Engineer: The target is a hemerythrin-like domain-containing protein from Clostridium, with this sequence: MLGLFTDRLLICVDKIDEQHIKLFNAIEQFREACNDRDWDEVIRVFNFLKVYFENHFKDEEEYMVKYMYSGYEEHKAEHNLFLRKIYAFDSVLKMNYISITKIMEMNEFFTENFVMHLSEVDSKLGVFLNDKL

The starting binder is an antibody Fv: VH: QVQLQQWGAGLLKPSETLSLTCAVYGGSLSGYSWSWIRQPPGKGLEWIGEIKHSGRTKYNPSLKSRVTMSVDTSKNQFSLKVSSVTAADTAVYFCARLDIYESYIDVWGKGTTVTVSS VL: QSVLTQPPSASGTPGQRVSISCSGSSSKFRGIIVWWYQQLPGTAPKLLIFFNRIRPSGVPDRFSGSKSGTSASLAISGLRSEDEADYYCAAQLSLGSGMVFGTGTKVTVL

Predicted complex (target, then binder):
């Protein structure tokens, strides 16, 4: 269950924190749309999430390259795995029907994996960047 | 670009039901949350509640027993009802659009003054 | 209901710095994200600061926000006569409740 976004999830890099909060709120909207069975809204918010994660991860990777972050390859691999799952869900949503089981898988994926990525992967980048910025 | 126009009865007697409507121009109800906020004379802002296109609501706990919000998607409108009004409900009432991704109000209505006689 | 407390007033002369505090009565406020709104006389409020310290496009950089522990602050540097307004902090204090506004601060330019 996605909780209230608090400053414990901030990495103290303004651009990235703004993106994290926006992604967090969009994931909550996706969850609500799934619970309401509002399939048009589910698709609309999913398309937002797909594009926004692509851009967000690209922005994080640009910081990593600019400041020569030693964890770049491992962090980028986490991004690639995350995006690969998103693209698989995108293919499912383009079919002629929407499986409730697949929608629940998408919802669980976003709520579980995004917060884990913030707390375990992005937190290390945040510590590194605050030493350089 | 997006504009909110609001209307409703401005003078009520105690125990009556306040009813306000807000029409949305230049945008869709979907993708946003729609709020009512009030401001008693010389006092601060009080959030009343919000409603989404789906009909999902959240209400201020101190007002929840008296508040009902609704949407009319065919007219691109949302509405507020506050039952059993007293003089304490006298205020300027604003409708507002909340950006659900950034969690702030980005468009405000001009306000409707509601007076409940004592 | 939780209350976000602000000083009722603050004042300064043109060019001075004015700071407005916003505090919650609960330890839960320590992790809470804060917004700030400006309300000019006779108008609806407008967003001034979001996510504790970020200015939306079009807000002058003399407005700044900060959050530390149980207190948030809005600062207005280089005070100008058009800054005379009411200022409100806002926050969501629990998942099940909506936005809570602060008690408000009237800023007067002397």
């Amino acid at each position: 269950m996605l909780g209230l976004f608090t400053d414990r999830l901030l990495i103290c890099v303004d651009k990235i924190d703004e993106q994290h909060i926006k992604l967090f709120n969009a994931i909550e909207q996706f969850r609500e749309a799934c619970n309401d069975r509002d399939w048009d809204e589910v698709i609309r918010v999913f398309n937002f999430l797909k594009v926004y994660f692509e851009n967000h991860f690209k922005d994080e990777e640009e910081y990593m390259v600019k400041y020569m972050y030693s964890g770049y390859e491992e962090h980028k691999a986490e991004h690639n795995l995350f995006l690969r799952k998103i693209y698989a869900f995108d293919s499912v949503l383009k079919m002629n029907y929407i499986s409730i089981t697949k929608i629940m898988e998408m919802n669980e994926f976003f709520t579980e994996n995004f917060v884990m990525h913030l707390s375990e992967v992005d937190s290390k980048l945040g510590v590194f960047l605050n030493d350089k910025l | 670009q997006v504009q909110l126009q609001q209307w409703g009865a401005g003078l009520l007697k105690p125990s009556e039901t306040l009813s306000l409507t807000c029409a949305v121009y230049g945008g869709s109800l979907s993708g946003y949350s729609w709020s009512w906020i009030r401001q008693p004379p010389g006092k601060g802002l009080e959030w009343i509640g919000e409603i989404k296109h789906s009909g999902r609501t959240k209400y201020n706990p101190s007002l929840k027993s008296r508040v009902t919000m609704s949407v009319d998607t065919s007219k691109n409108q949302f509405s507020l009802k506050v039952s059993s009004v007293t003089a304490a409900d006298t205020a300027v009432y604003f409708c507002a659009r909340l950006d659900i991704y950034e969690s702030y109000i980005d468009v405000w209505g001009k306000g409707t003054t509601v007076t409940v006689s004592s | 209901q939780s209350v976000l407390t602000q000083p009722p007033s603050a004042s300064g002369t043109p060019g001075q710095r004015v700071s407005i505090s916003c505090s919650g009565s609960s330890s839960k406020f320590r992790g809470i994200i804060v917004w700030w709104y400006q309300q000019l006389p006779g108008t609806a409020p407008k967003l001034l600061i979001f996510f504790n310290r970020i200015r939306p496009s079009g807000v002058p950089d003399r407005f700044s926000g900060s959050k530390s522990g149980t207190s948030a602050s809005l600062a207005i540097s280089g005070l100008r006569s058009e800054d005379e307004a009411d200022y409100y902090c806002a926050a969501q204090l629990s998942l099940g409740s909506g936005m809570v506004f602060g008690t408000g601060t009237k800023v007067t330019v002397l």

Where do they meet?

Analyst: On a mostly helical surface. The heavy chain covers K22, N25, A26, Q29, E32, D36 and F48, while the light chain meets D7, D14, E18, I21 and the loop residue L4. Target residues have no prefix, and binder residues carry H: for heavy or L: for light, numbered sequentially along each chain. Every structure and every effect on binding here comes from computation rather than experiment.

Engineer: What does L:F50G, in the light-chain framework, do?

Analyst: It is predicted to leave binding about the same. The phenylalanine lies against E18, whereas glycine has no side chain and makes no lasting contact. Meanwhile, L:I33 gains packing against I21, L:F51 against K22 and L:R53 against D14, which may offset the loss. The starting design remains the incumbent, meaning the best so far and the basis for the next variant.

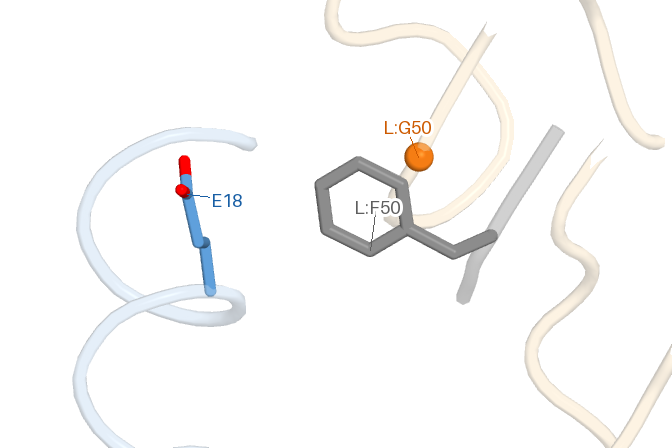
L:F50G beside target E18, with the old side chain in gray, the new residue in orange and the target in blue. The close-ups each come from a single predicted structure, whose polar contacts are dashed; only those that persist from model to model count as bonds in the text.

Engineer: And H:K52R, in CDR-H2?

Analyst: That mutation is predicted to weaken binding, so the lysine stays. H:K52 forms a hydrogen bond to Q29 and a salt bridge with E32. Arginine keeps the positive charge, but its broader tip may fit these partners less well. That is an inference, since the variant cannot be placed reliably.

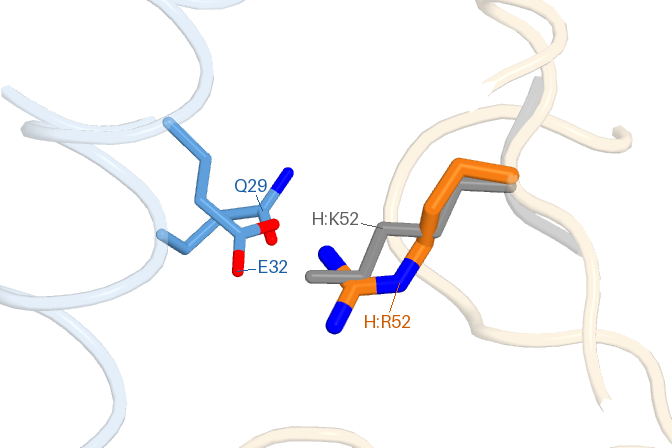
H:K52R laid onto the earlier design's pose, with target Q29 and E32.

Engineer: How does H:Y101N, in CDR-H3, compare with the incumbent?

Analyst: It is predicted to diminish binding sharply. The tyrosine rests against K22, A26 and F48 and makes a backbone hydrogen bond to N25. Where asparagine would sit is uncertain, but a short polar amide probably cannot cover the surface that the ring does.

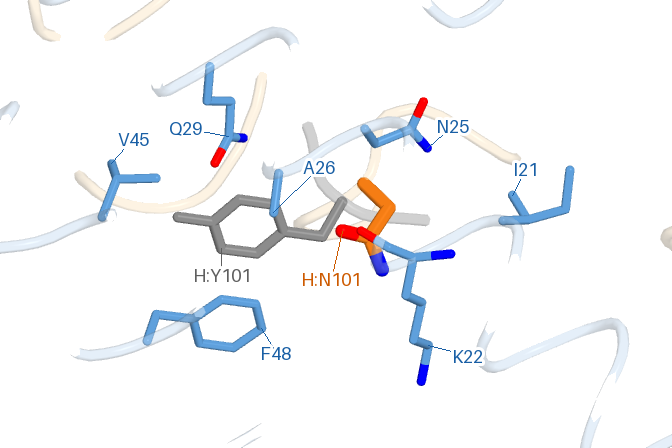
H:Y101N among target residues including K22, N25, A26 and F48.

Engineer: What about reversing a charge with H:K52D?

Analyst: Binding is predicted to weaken greatly. There is no dependable geometry for this variant, but aspartate cannot replace lysine's salt bridge to E32. It would also bring a negative charge toward a patch that E32 and D36 already make acidic.

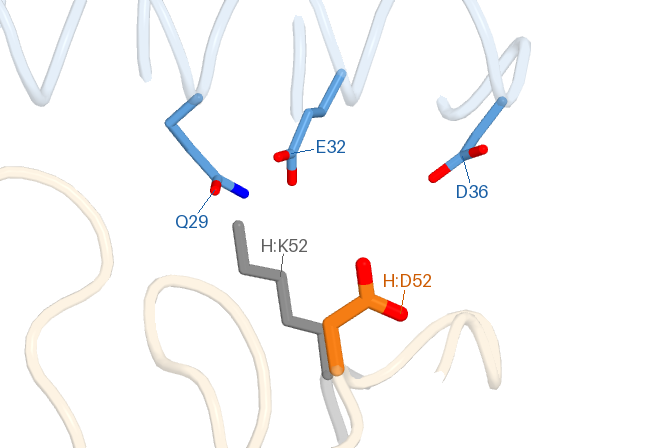
H:K52D laid onto the earlier design's pose, with target Q29, E32 and D36.

Engineer: And a neutral residue there, H:K52S?

Analyst: This too is predicted to weaken binding greatly, and its placement is unresolved. Serine is uncharged and probably too short to reach Q29 and E32, so repulsion is not needed for a large loss. Since arginine costs less than serine or aspartate, positive charge and reach both seem useful. H:K52 is retained.

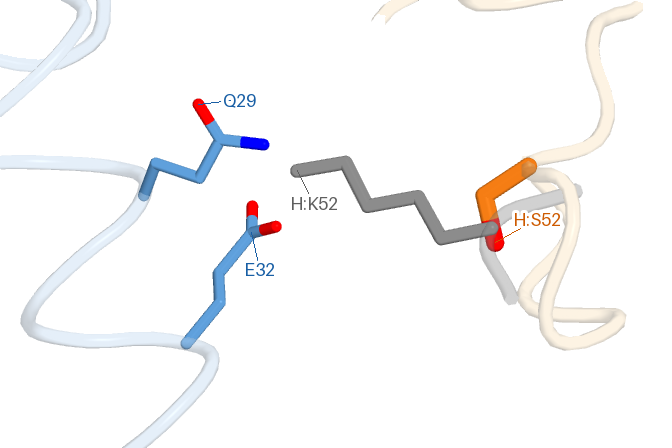
H:K52S with target Q29 and E32.

Engineer: What happens with H:Y101H?

Analyst: Histidine is predicted to diminish binding severely. It is aromatic, but smaller and more polar than tyrosine, and may be a poor match for the nonpolar A26 and F48. Its own contacts are uncertain, so that reading is tentative. The incumbent is still the starting design.

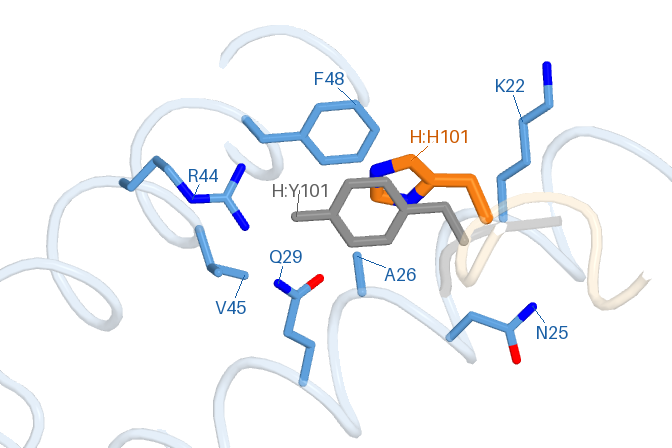
H:Y101H with target residues including K22, N25, A26 and F48.

Engineer: Over in CDR-L2, what is the effect of L:R53K?

Analyst: It is predicted to strengthen binding, and this variant becomes the incumbent. Lysine keeps arginine's salt bridge with D14 and also packs against that residue. The binder shifts on the target, so that L:I33 meets I21 and L:F51 meets K22, while L:F50 leaves E18. The slimmer cation may allow a better seating, although similar added packing accompanies L:F50G with no net benefit.

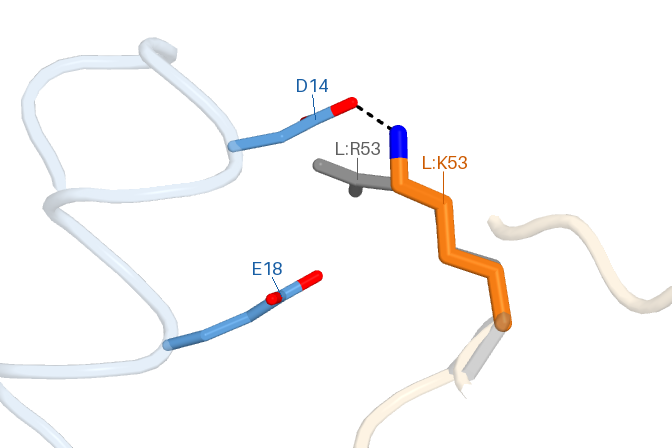
L:R53K with target D14 and E18, the old binder laid onto the new pose.

Engineer: On that background, how does H:S103L in CDR-H3 fare?

Analyst: It is predicted to weaken binding and is not carried forward. Serine's hydrogen bond to N25 gives way to leucine packing against K22 and N25. The pose moves as well: the backbone hydrogen bond to N25 passes from H:Y101 to H:I100, and H:E102 stops packing against K22. The amide of N25 seems better served by a small polar partner than by a bulky hydrocarbon.

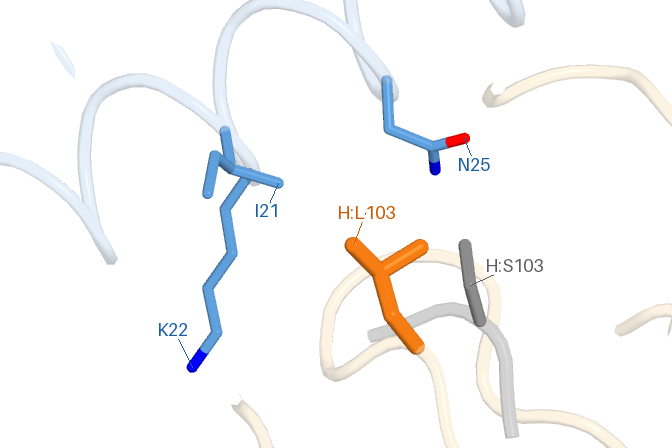
H:S103L with target I21, K22 and N25.

Engineer: And the neighboring mutation, H:E102N?

Analyst: That one is predicted to boost binding greatly, making L:R53K+H:E102N the incumbent. Glutamate packs against K22 and forms a salt bridge with it, whereas asparagine only grazes K22 and N25. The packing of L:I33 against I21 and of L:K53 against D14 also disappears, so the contacts do not explain the gain. One possibility is that shedding a negative charge helps on this acidic surface, since H:E102 lies close to E18 in the starting design.

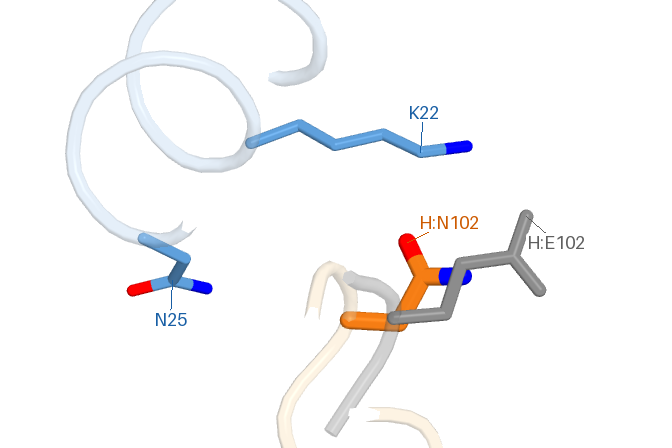
H:E102N with target K22 and N25.

Engineer: With both mutations in place, what does H:Y101R do?

Analyst: Binding is predicted to diminish steeply. Arginine is large, but it is also flexible and charged, and it probably cannot reproduce tyrosine's fit against A26 and F48. Nearby K22 might repel it too, though the prediction settles on no clear arrangement.

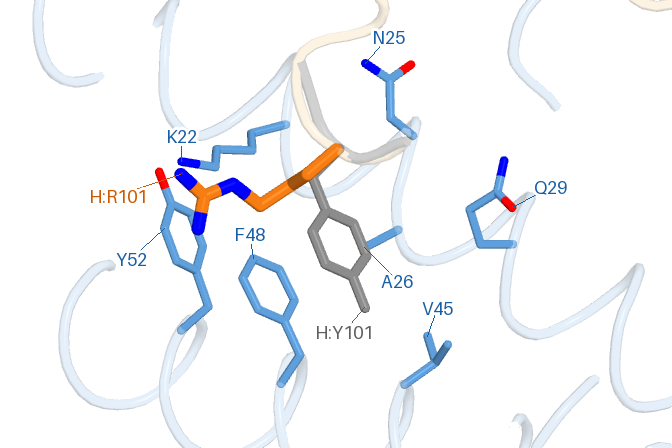
H:Y101R laid onto the earlier design's pose, with target residues including K22, A26 and F48.

Engineer: How does H:Y101H behave on this incumbent?

Analyst: Once more it is predicted to weaken binding severely, with no trustworthy placement. The preference for tyrosine against K22, A26 and F48 therefore holds in both backgrounds, even though the adjacent residue has lost its charge.

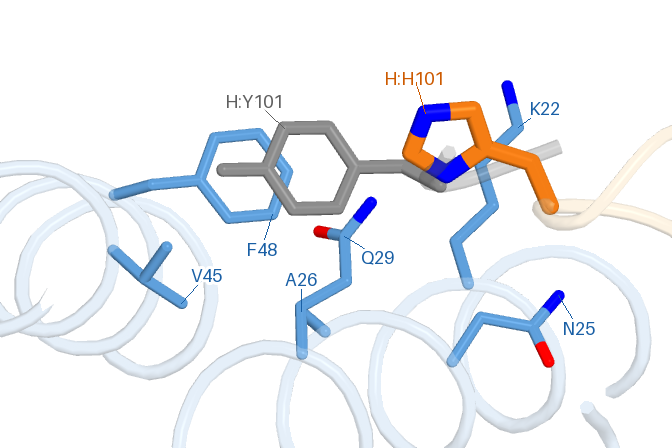
H:Y101H with target K22, N25, A26, Q29, V45 and F48.

Engineer: What about L:F51Y, in CDR-L2?

Analyst: It is predicted to diminish binding greatly, so phenylalanine stays. Both rings lie against E18 and I21, and the contacts leave the loss unexplained. The added hydroxyl may be partly buried without a good hydrogen-bond partner, which would make stripping away its water costly.

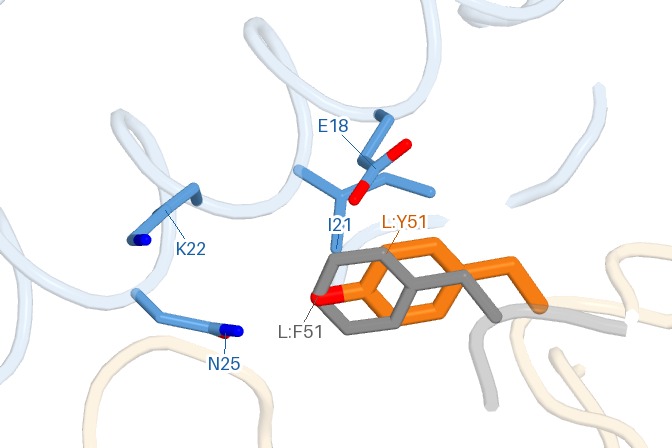
L:F51Y with target E18, I21, K22 and N25.

Engineer: Back in CDR-H3, what comes of H:I100V?

Analyst: Predicted binding hardly changes. Valine is one carbon smaller but keeps isoleucine's branched shape, and both lean on Q29. The extra carbon seems to contribute little, and the incumbent keeps H:I100.

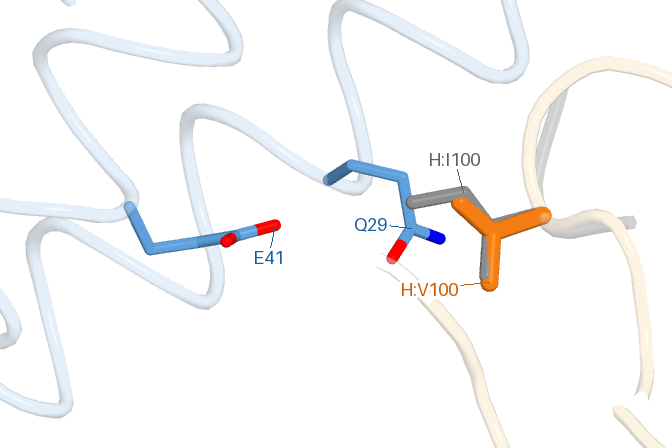
H:I100V with target Q29 and E41.

Engineer: And H:Y101S?

Analyst: Serine is predicted to weaken binding drastically, and the incumbent stands. It offers a hydroxyl but no ring to span K22, A26 and F48. Its position is uncertain, but together with asparagine, histidine and arginine, it suggests that this site needs tyrosine's broad, largely nonpolar face.

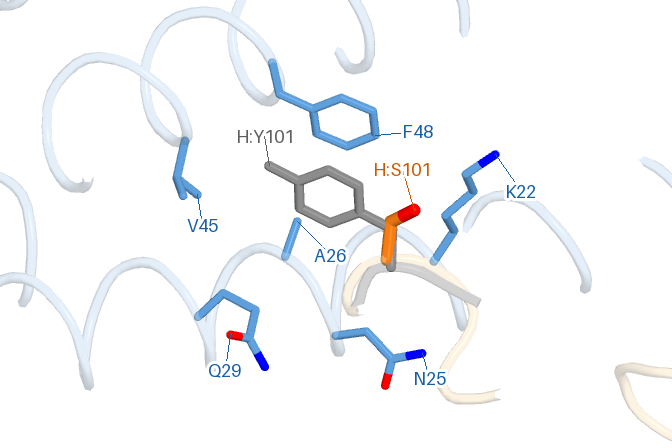
H:Y101S laid onto the earlier design's pose, with target residues including K22, A26 and F48.

Engineer: What does L:I33L do in CDR-L1?

Analyst: The mutation is predicted to boost binding and is kept. In the incumbent, isoleucine rests against F5 in a target loop, and leucine holds that contact while also reaching I21 on a helix. The two side chains are equal in size, so branching farther from the backbone probably helps leucine bridge these hydrophobic residues.

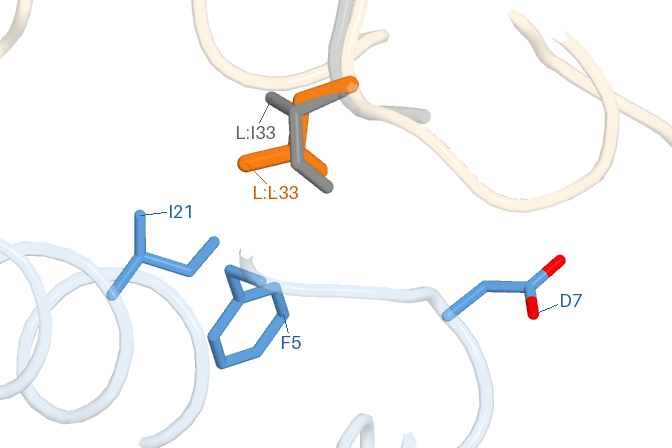
L:I33L with target F5, D7 and I21.

Engineer: Which design ranks best overall?

Analyst: L:R53K+H:E102N+L:I33L, which is predicted to bind far more strongly than the start and has a confidently modelled interface. Its sequence is: VH: QVQLQQWGAGLLKPSETLSLTCAVYGGSLSGYSWSWIRQPPGKGLEWIGEIKHSGRTKYNPSLKSRVTMSVDTSKNQFSLKVSSVTAADTAVYFCARLDIYNSYIDVWGKGTTVTVSS VL: QSVLTQPPSASGTPGQRVSISCSGSSSKFRGILVWWYQQLPGTAPKLLIFFNKIRPSGVPDRFSGSKSGTSASLAISGLRSEDEADYYCAAQLSLGSGMVFGTGTKVTVL

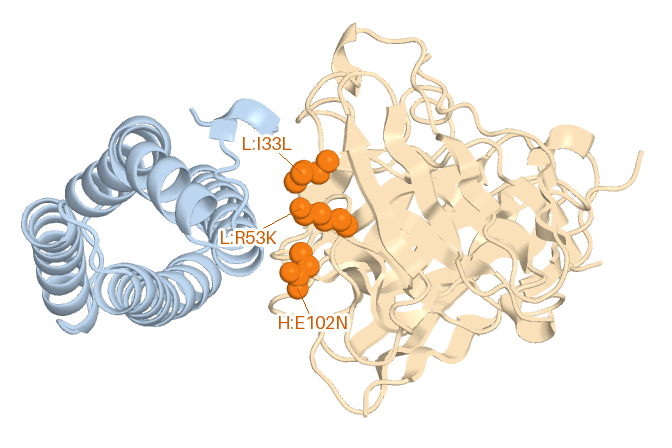
The whole final complex, with the target in pale blue, the binder in pale orange and the side chains that differ from the start as orange spheres.

Engineer: So what does this target want from a binder?

Analyst: On the heavy chain, the predictions favor tyrosine at H:101 against A26 and F48, and lysine at H:52 to engage Q29 and E32. H:R56 also pairs with E32 and D36, though no variant tests it. Near K22 and N25, they favor modest, neutral, polar side chains: asparagine at H:102 and serine at H:103.

On the light chain, they favor phenylalanine at L:51 over E18 and I21, lysine at L:53 opposite D14, and leucine at L:33 between F5 and I21. There is some latitude at L:50, which tolerates glycine, and at H:100, which tolerates valine.

They argue against small or charged replacements for H:Y101, losing the positive charge at H:52, hydrophobic bulk at H:103 and a hydroxyl on the L:F51 ring. They also disfavor glutamate at H:102, even though it can form a salt bridge with K22.